Mutational analysis of a nanobody directed at a DUF892 family protein

The target is a DUF892 family protein from Nitrososphaerota, or possibly one domain of it: MTLEEGLELIDNYKKGIEKFLETLPEQSVQLGTEMVKTLTMNAKNEIKNLESIEKALKRPPKYESGLSE

The starting binder is a nanobody (VHH) of 125 residues: EVQLVESGGGVVQPGGSLRLSCAASGFDYIVIQDYWYRQAAGIERELIAAISFGGSTNYVDSVKGRFTISRDNSENTMYLQMNSLRAEDTGLYYCARYYYVGSSSGGDVKASKSWGQGTLVTVSS

In silico complex, binder last:
Amino acid sequence: MTLEEGLELIDNYKKGIEKFLETLPEQSVQLGTEMVKTLTMNAKNEIKNLESIEKALKRPPKYESGLSE
Amino acid sequence: EVQLVESGGGVVQPGGSLRLSCAASGFDYIVIQDYWYRQAAGIERELIAAISFGGSTNYVDSVKGRFTISRDNSENTMYLQMNSLRAEDTGLYYCARYYYVGSSSGGDVKASKSWGQGTLVTVSS
């Protein structure tokens, strides 16, 4: 898997979780308010984790580390 | 389209255990949430357990401590371990998968939810 393919996969996961979050409020009658809150919180944390991984993968190498550090 | 097939249902005495399996087709999609639902006669289908793509599990109060949802991604199969079964656990048990398909044509992305046909659990003395 290339870096580009890995970043695209992360983006697809984020889009899927965002769509899931959009559907949760309409499920509150069936699931209960507390379950919807819990699933919402978990989904948001998963997006944060994916964004952290994405950010780490996009970090350029220390091209000039020998010049400034 | 993801197809789901449940197995493992049967007749068991109160206090007994069963393990349900749900085999999923394909791997060309992204799993967002997996679920177990159940439906007793004359009642709407109810969520009982959920597992996220990252492995976070959630349960309704009526099954907490007795049921455990899990998933084996290498086998594309999810499970429900049911312990300390009671008569009120009798019903048809469905797995469901909420998944995301990236568009190979670059435009539309689809989120879908697939259901199994169900497996019957009967808790009877």

Residues are numbered sequentially along each chain, not by an antibody scheme. The site is helical. Binder Ile30, Ile32 and Gln33, in CDR1, cover a largely nonpolar strip formed by target Leu9, Tyr13, Gly16, Ile17 and Phe20. CDR3 lies alongside, at target Asn12, Gly16, Lys19 and Phe20. CDR2 and framework Leu47 meet a second stretch, from target Leu31 to Leu50, which includes the acidic Glu46.

All structures and outcomes here reflect a computational prediction of the interface, not a laboratory measurement. Each mutant is made from the best binder so far, the baseline, and compared with it.

1. Ile30→Gly removes a CDR1 side chain that rests on target Leu9 and Tyr13. With glycine in place, the target is predicted to be engaged less well than by the baseline. The mutant cannot be placed reliably, so its contacts are unknown, but lost nonpolar surface and a looser loop are plausible causes.

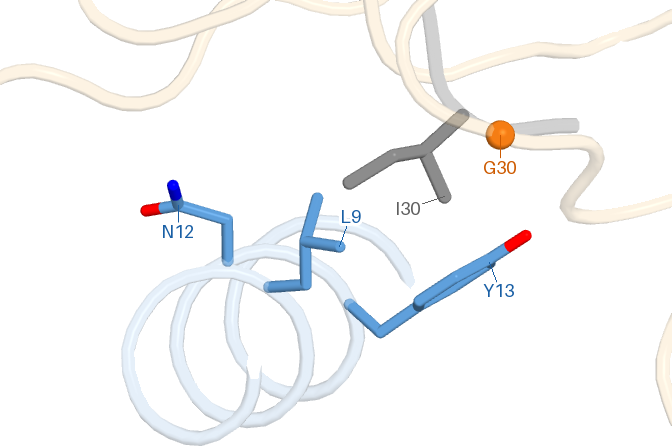
Ile30→Gly, with the old residue in gray, the new one in orange, and target Leu9, Asn12 and Tyr13 in blue. Here and below, any dashes link polar atoms that lie close in one sampled model; some don't hold up in repeat predictions, and the text doesn't count them.

2. Asn58→Thr alters a CDR2 residue lying against target Met35, Thr38 and Leu39. Were the binder to take on this mutation, the expected result would be a large improvement in binding. Thr58 retains only the contact with Met35. Binder Ser56 now meets target Asn42, and binder Tyr98 loses its hydrogen bond to the backbone of target Phe20. These contacts do not readily explain the gain, although a compact, less polar side chain may suit the methionine. The mutant becomes the baseline.

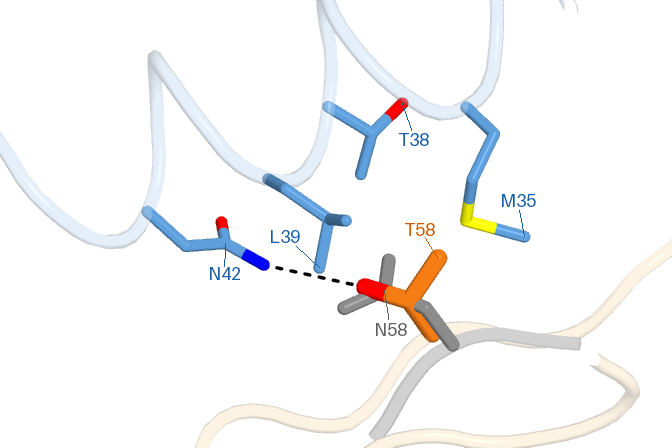
Asn58→Thr beside target Met35, Thr38, Leu39 and Asn42.

3. Thr58→Trp puts an indole where threonine touches target Met35. For this mutant, binding is expected to decrease sharply relative to the baseline. No dependable binding geometry emerges; the ring is probably too large for the space against the helix. Thr58 stays.

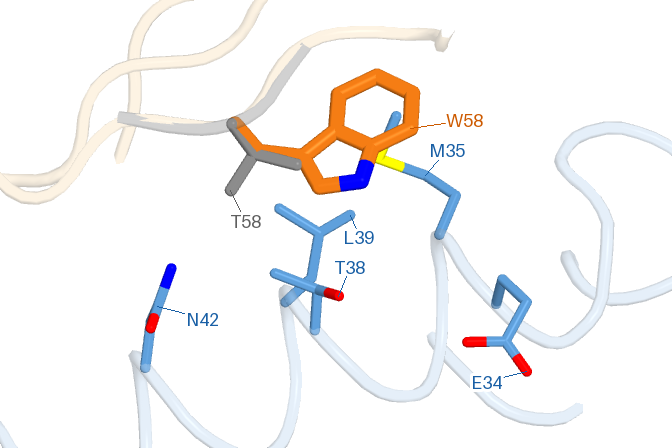
Thr58→Trp laid onto the baseline pose, near target Met35, Thr38, Leu39 and Asn42.

4. Ile30→Val + Val109→Leu shortens a CDR1 residue that now contacts target Asn12 and Tyr13, and lengthens a CDR3 residue that grazes target Lys19. Introduced into the binder, the pair gives a lower predicted affinity. Val30 keeps only Tyr13, and Leu109 reaches target Lys15. Binder Ser104 and Ser105 gain hydrogen bonds to target Asn12 and Glu8, respectively. Reduced packing at position 30 may outweigh these additions, but the two mutations cannot be separated.

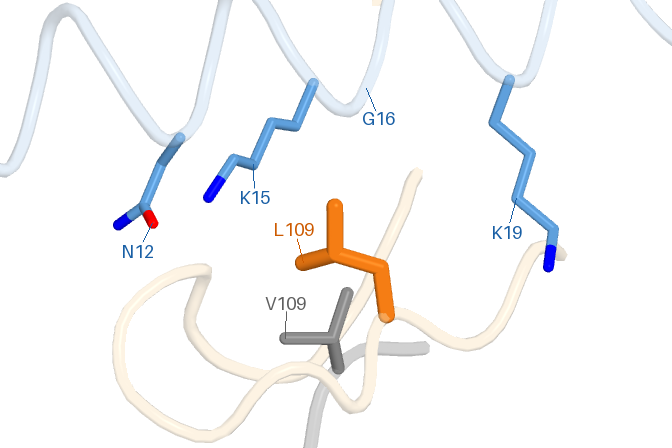
Val109→Leu with target Asn12, Lys15, Gly16 and Lys19.

5. Gly102→Ser adds a small polar side chain where CDR3 just brushes target Asn12. The mutant will presumably show binding on par with the baseline. Serine makes the same marginal contact, which suggests that its hydroxyl has little to do here. It is not carried forward.

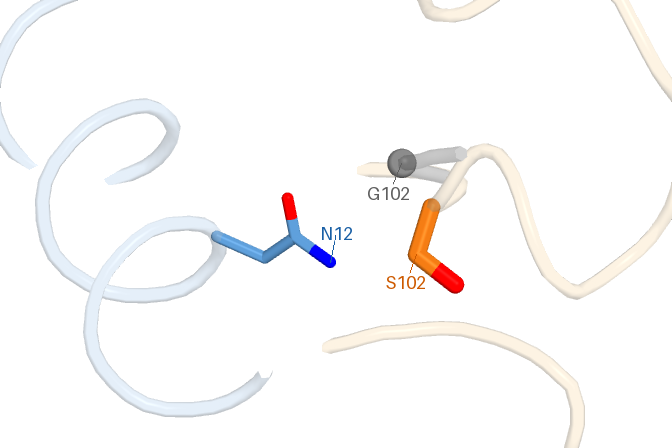
Gly102→Ser next to target Asn12.

6. Ile30→Leu moves the branch point of the side chain that lies on target Asn12 and Tyr13. Against the baseline, it wins on predicted binding by a wide margin. Leu30 holds those contacts and also reaches target Leu9. Because the two residues are isomers, shape is the likely explanation: branching farther from the backbone seems to fit this end of the strip better. Leu30 joins Thr58 in the baseline.

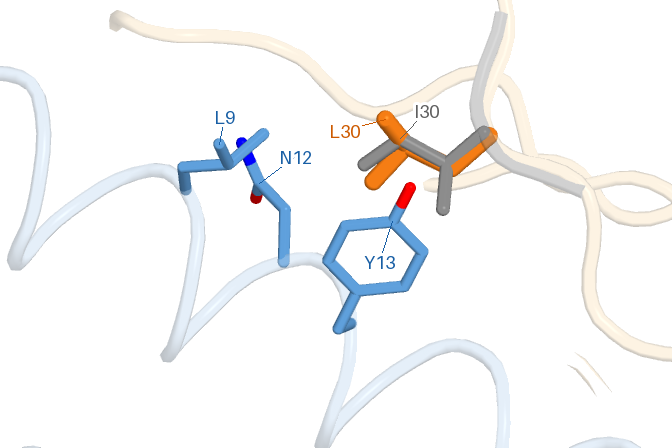
Ile30→Leu with target Leu9, Asn12 and Tyr13.

7. Val109→Tyr enlarges a CDR3 residue that, in this baseline, sits against target Lys19. With tyrosine in place, modelled engagement of the target is worse. The ring only skims target Asn12, Lys15 and Lys19, and a baseline hydrogen bond from binder Thr58 to target Asn42 disappears. The larger side chain apparently finds no snug position among these polar residues.

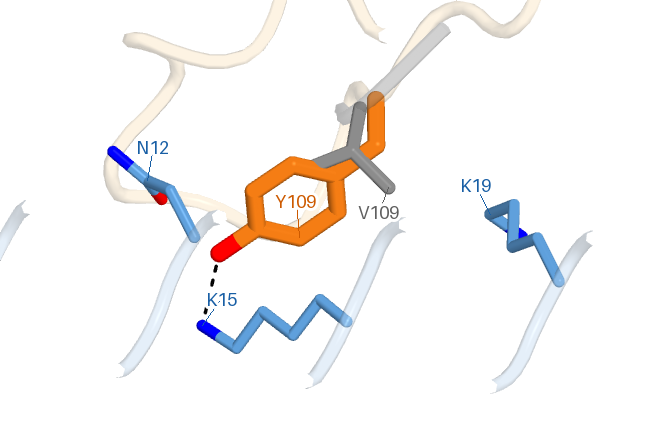
Val109→Tyr near target Asn12, Lys15 and Lys19.

8. Gln33→Phe replaces a flexible CDR1 side chain that leans on target Phe20. Were the binder to adopt it, the predicted result would be a large loss of binding. Phe33 touches target Phe20 and Leu39, and binder Ser52 presses on target Glu46, but binder Ala111 leaves target Lys19. The rigid ring may gain its local contact by shifting the rest of the binder.

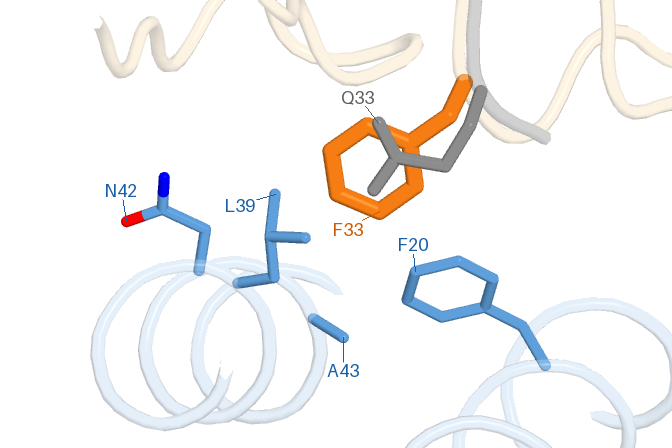
Gln33→Phe with target Phe20, Leu39, Asn42 and Ala43.

9. Leu30→Met + Gly54→Lys changes both the leucine covering target Leu9, Asn12 and Tyr13 and a CDR2 glycine whose backbone hydrogen-bonds to target Glu46. Binding is expected to fall far below that of the baseline. The complex cannot be modelled with confidence. Although lysine complements glutamate in charge, it may distort a turn that needs glycine; equally, methionine may fit less well than leucine.

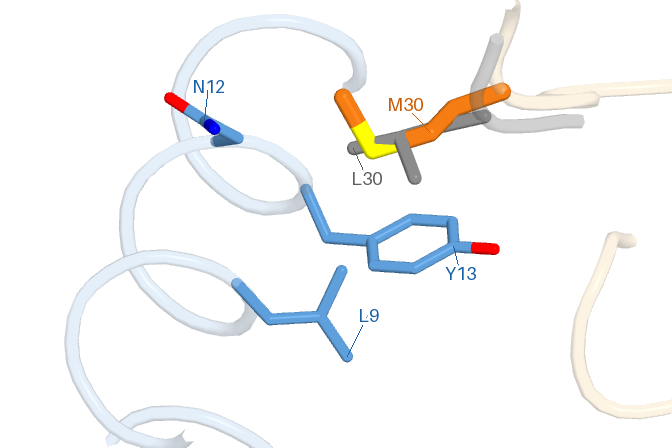
Leu30→Met with target Leu9, Asn12 and Tyr13.

10. Leu30→Ile + Ser105→Arg exchanges the same leucine, along with a CDR3 serine that has no persistent target contact. Together they give a computed affinity that is severely compromised. Ile30 no longer reaches target Leu9, Arg105 finds no stable partner, and binder Ala111 loses target Lys19. Mutant 6 suggests that the return to isoleucine is sufficient explanation, though the arginine may contribute.

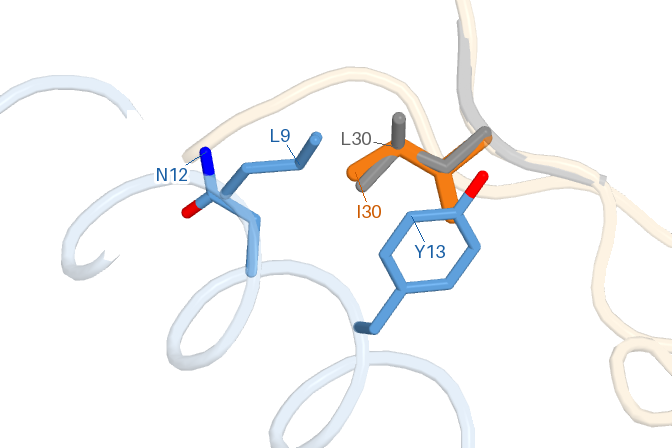
Leu30→Ile with target Leu9, Asn12 and Tyr13.

11. Val31→Leu extends a CDR1 residue in only glancing contact with target Tyr13. The mutant is predicted to show much weaker binding than the baseline. Leu31 settles on target Gly16 and Ile17, while binder Thr58 loses its hydrogen bond to target Asn42 and binder Tyr100 parts from target Lys15. The surface that Leu31 reaches already serves binder Ile32, so losing the β-branched valine may rearrange the loop.

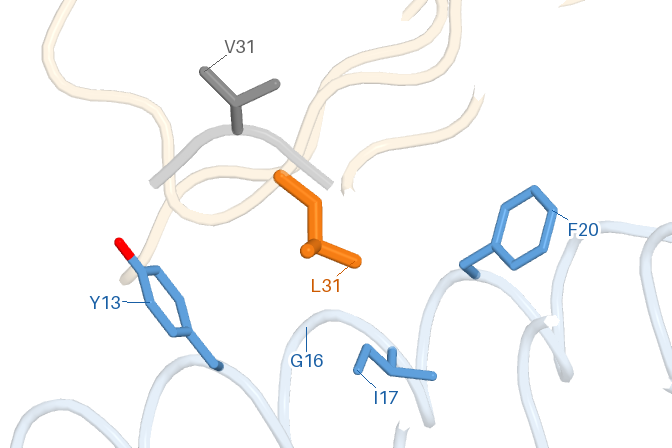
Val31→Leu near target Tyr13, Gly16, Ile17 and Phe20.

12. Ile32→Val trims one carbon from the CDR1 side chain lying over target Gly16, Ile17 and Phe20. Against the baseline, it loses heavily on predicted binding. Val32 touches the same residues, although the hydrogen bond between binder Thr58 and target Asn42 is gone. A glycine leaves a hollow on a helix surface, and valine probably fills the one at Gly16 less completely.

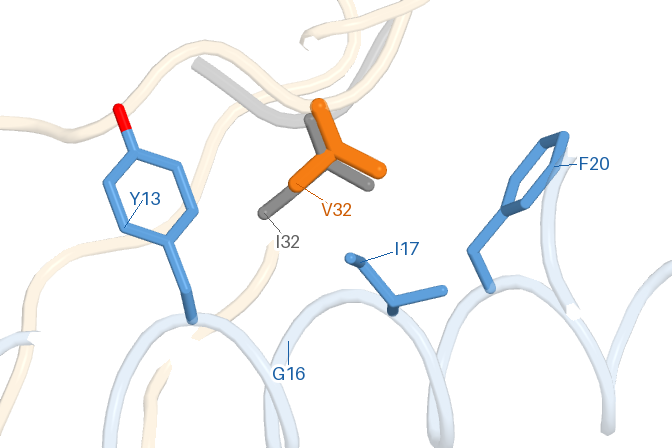
Ile32→Val with target Tyr13, Gly16, Ile17 and Phe20.

13. Ile32→Tyr offers an aromatic ring to that same patch of target Gly16, Ile17 and Phe20. With this mutation in place, the target is expected to be engaged far less well. No trustworthy pose is obtained. Taken with mutant 12, the result suggests a closely defined space that valine underfills and tyrosine overfills.

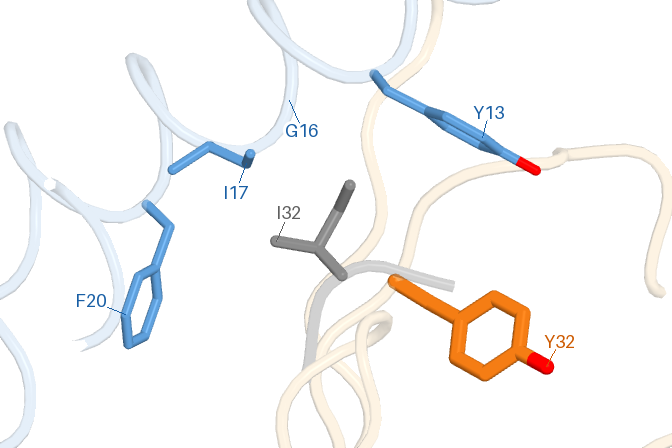
Ile32→Tyr with target Tyr13, Gly16, Ile17 and Phe20.

14. Tyr100→His substitutes a smaller ring for the CDR3 tyrosine spanning target Asn12, Lys15 and Gly16. Were the binder to take it on, predicted binding would be essentially unchanged. His100 stays on Gly16 and hydrogen-bonds to the backbone of Asn12, perhaps offsetting its reduced packing. The bond from binder Thr58 to target Asn42 is lost here too, so its absence alone is unlikely to explain the earlier declines. The baseline keeps Tyr100.

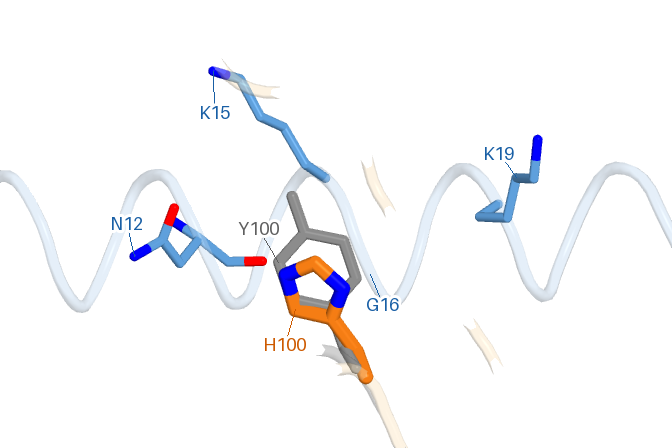
Tyr100→His beside target Asn12, Lys15, Gly16 and Lys19.

15. Gln33→Met exchanges an amide for a thioether in the side chain touching target Phe20. Binding of this mutant is expected to stay level with the baseline. Met33 preserves the contact, binder Tyr100 gains a hydrogen bond to target Asn12, and binder Ala111 loses target Lys19. Comparison with mutant 8 implies that a slender, flexible chain matters more here than polarity. Gln33 is retained.

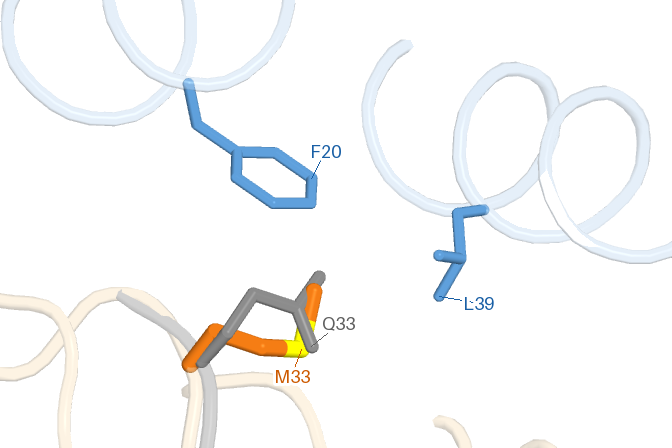
Gln33→Met with target Phe20 and Leu39.

16. Ser52→Leu replaces a CDR2 serine that hydrogen-bonds to target Glu46. Introduced into the binder, leucine gives a greatly reduced predicted affinity. It lies against target Asn42 and Glu46 without the hydrogen bond, while binder Ile32 and Ala111 lose target Phe20 and Lys19, respectively. Covering a carboxylate with hydrocarbon is generally costly, and the added bulk may also lever the other loops away.

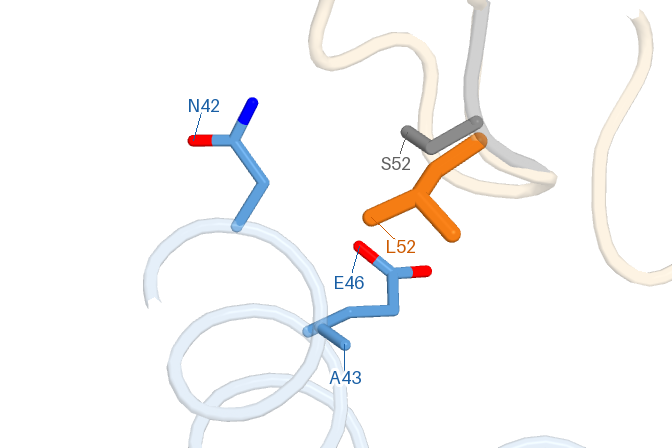
Ser52→Leu near target Asn42, Ala43 and Glu46.

17. Val31→Ile adds a carbon to the valine at the fringe of target Tyr13. The mutant is expected to bind about as well as the baseline. Ile31 remains just as peripheral, and no other contact changes. Unlike leucine, isoleucine keeps the β-branch, which may preserve the shape of CDR1. Val31 stays in the baseline.

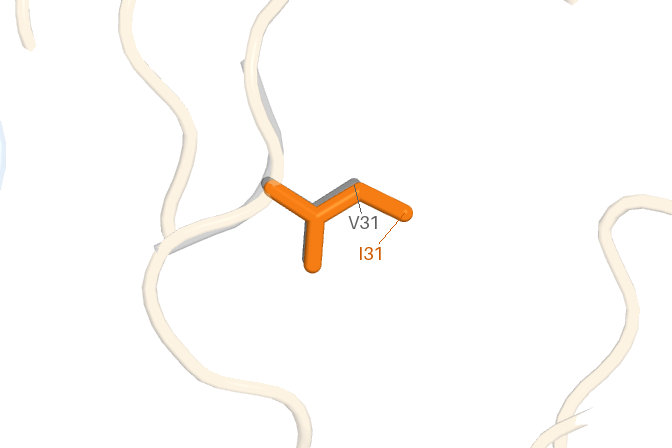
Val31→Ile, with no target residue close enough to be drawn.

18. Val31→Trp places the largest side chain at this same position on the edge of target Tyr13. Against the baseline, it is predicted to lose by a wide margin. Trp31 still hardly meets the target, but contacts shift elsewhere. Binder Ile32 leaves target Phe20, binder Thr58 trades its bond to target Asn42 for contact with target Leu39, and binder Tyr98 bonds to the Phe20 backbone. As with leucine, the damage seems to come indirectly, through a disturbed CDR1.

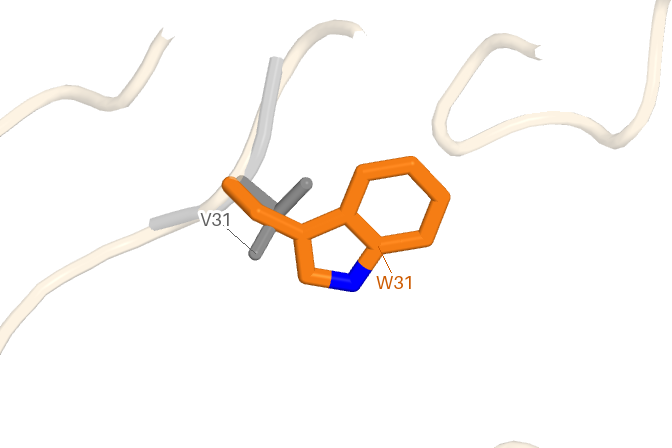
Val31→Trp, with no target residue near enough to appear.

19. Gly102→Pro + Val109→Gly alters CDR3 at the glycine that brushes target Asn12 and the valine that rests on target Lys19. With both in place, the target is predicted to be engaged better than by the baseline. Pro102 sits against Asn12, whereas Gly109 scarcely reaches Lys19. Binder Tyr98 regains its hydrogen bond to the backbone of target Phe20 and also meets target Thr23. Proline may stiffen the loop while glycine lets it settle, but neither can be credited alone. Both are carried forward.

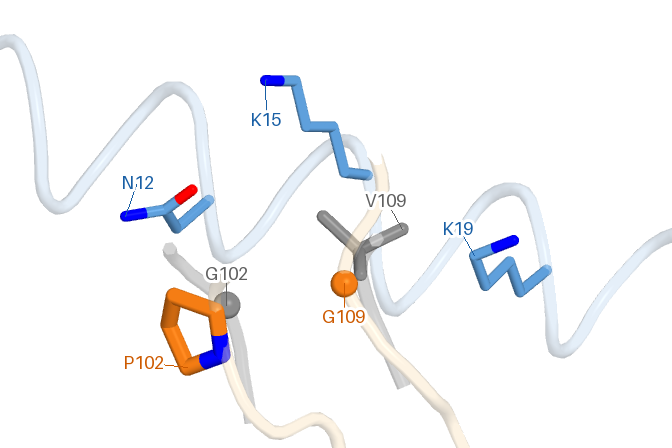
Gly102→Pro + Val109→Gly with target Asn12, Lys15 and Lys19.

The best design of the series carries Ile30→Leu + Asn58→Thr + Gly102→Pro + Val109→Gly. Its interface is modelled with confidence, and its predicted binding is far better than that of the starting nanobody.

Its sequence is: EVQLVESGGGVVQPGGSLRLSCAASGFDYLVIQDYWYRQAAGIERELIAAISFGGSTTYVDSVKGRFTISRDNSENTMYLQMNSLRAEDTGLYYCARYYYVPSSSGGDGKASKSWGQGTLVTVSS

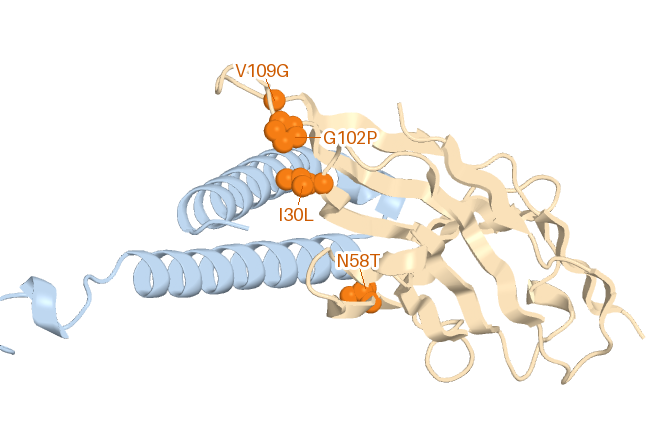
The whole final complex, with the target in pale blue, the binder in pale orange and the side chains that differ from the start as orange spheres.

Against this target, the predictions favor closely fitted aliphatic side chains along the strip from target Leu9 to Phe20. Binder position 30 does best with leucine, which reaches target Leu9, and position 32 with isoleucine, which covers target Gly16. Beside them, binder position 31 prefers a β-branched valine or isoleucine, and position 33 a flexible glutamine or methionine.

In CDR2, the predictions favor a compact threonine at 58 against target Met35 and Thr38, with binder Ser52 and Gly54 left to hydrogen-bond to target Glu46. In CDR3, tyrosine and histidine serve about equally at 100, and Pro102 with Gly109 is favored as a pair. Binder Leu47, Phe53, Ser56, Tyr98 and Ala111 also form part of the interface, but alternatives to them are untested.

The changes to avoid, on these predictions, are large aromatic rings at binder positions 31, 32, 33, 58 and 109, leucine at 31 or 52, and shorter side chains at 30 or 32. A new local contact is a poor guide by itself, since this helical surface appears to reward fit more than bulk.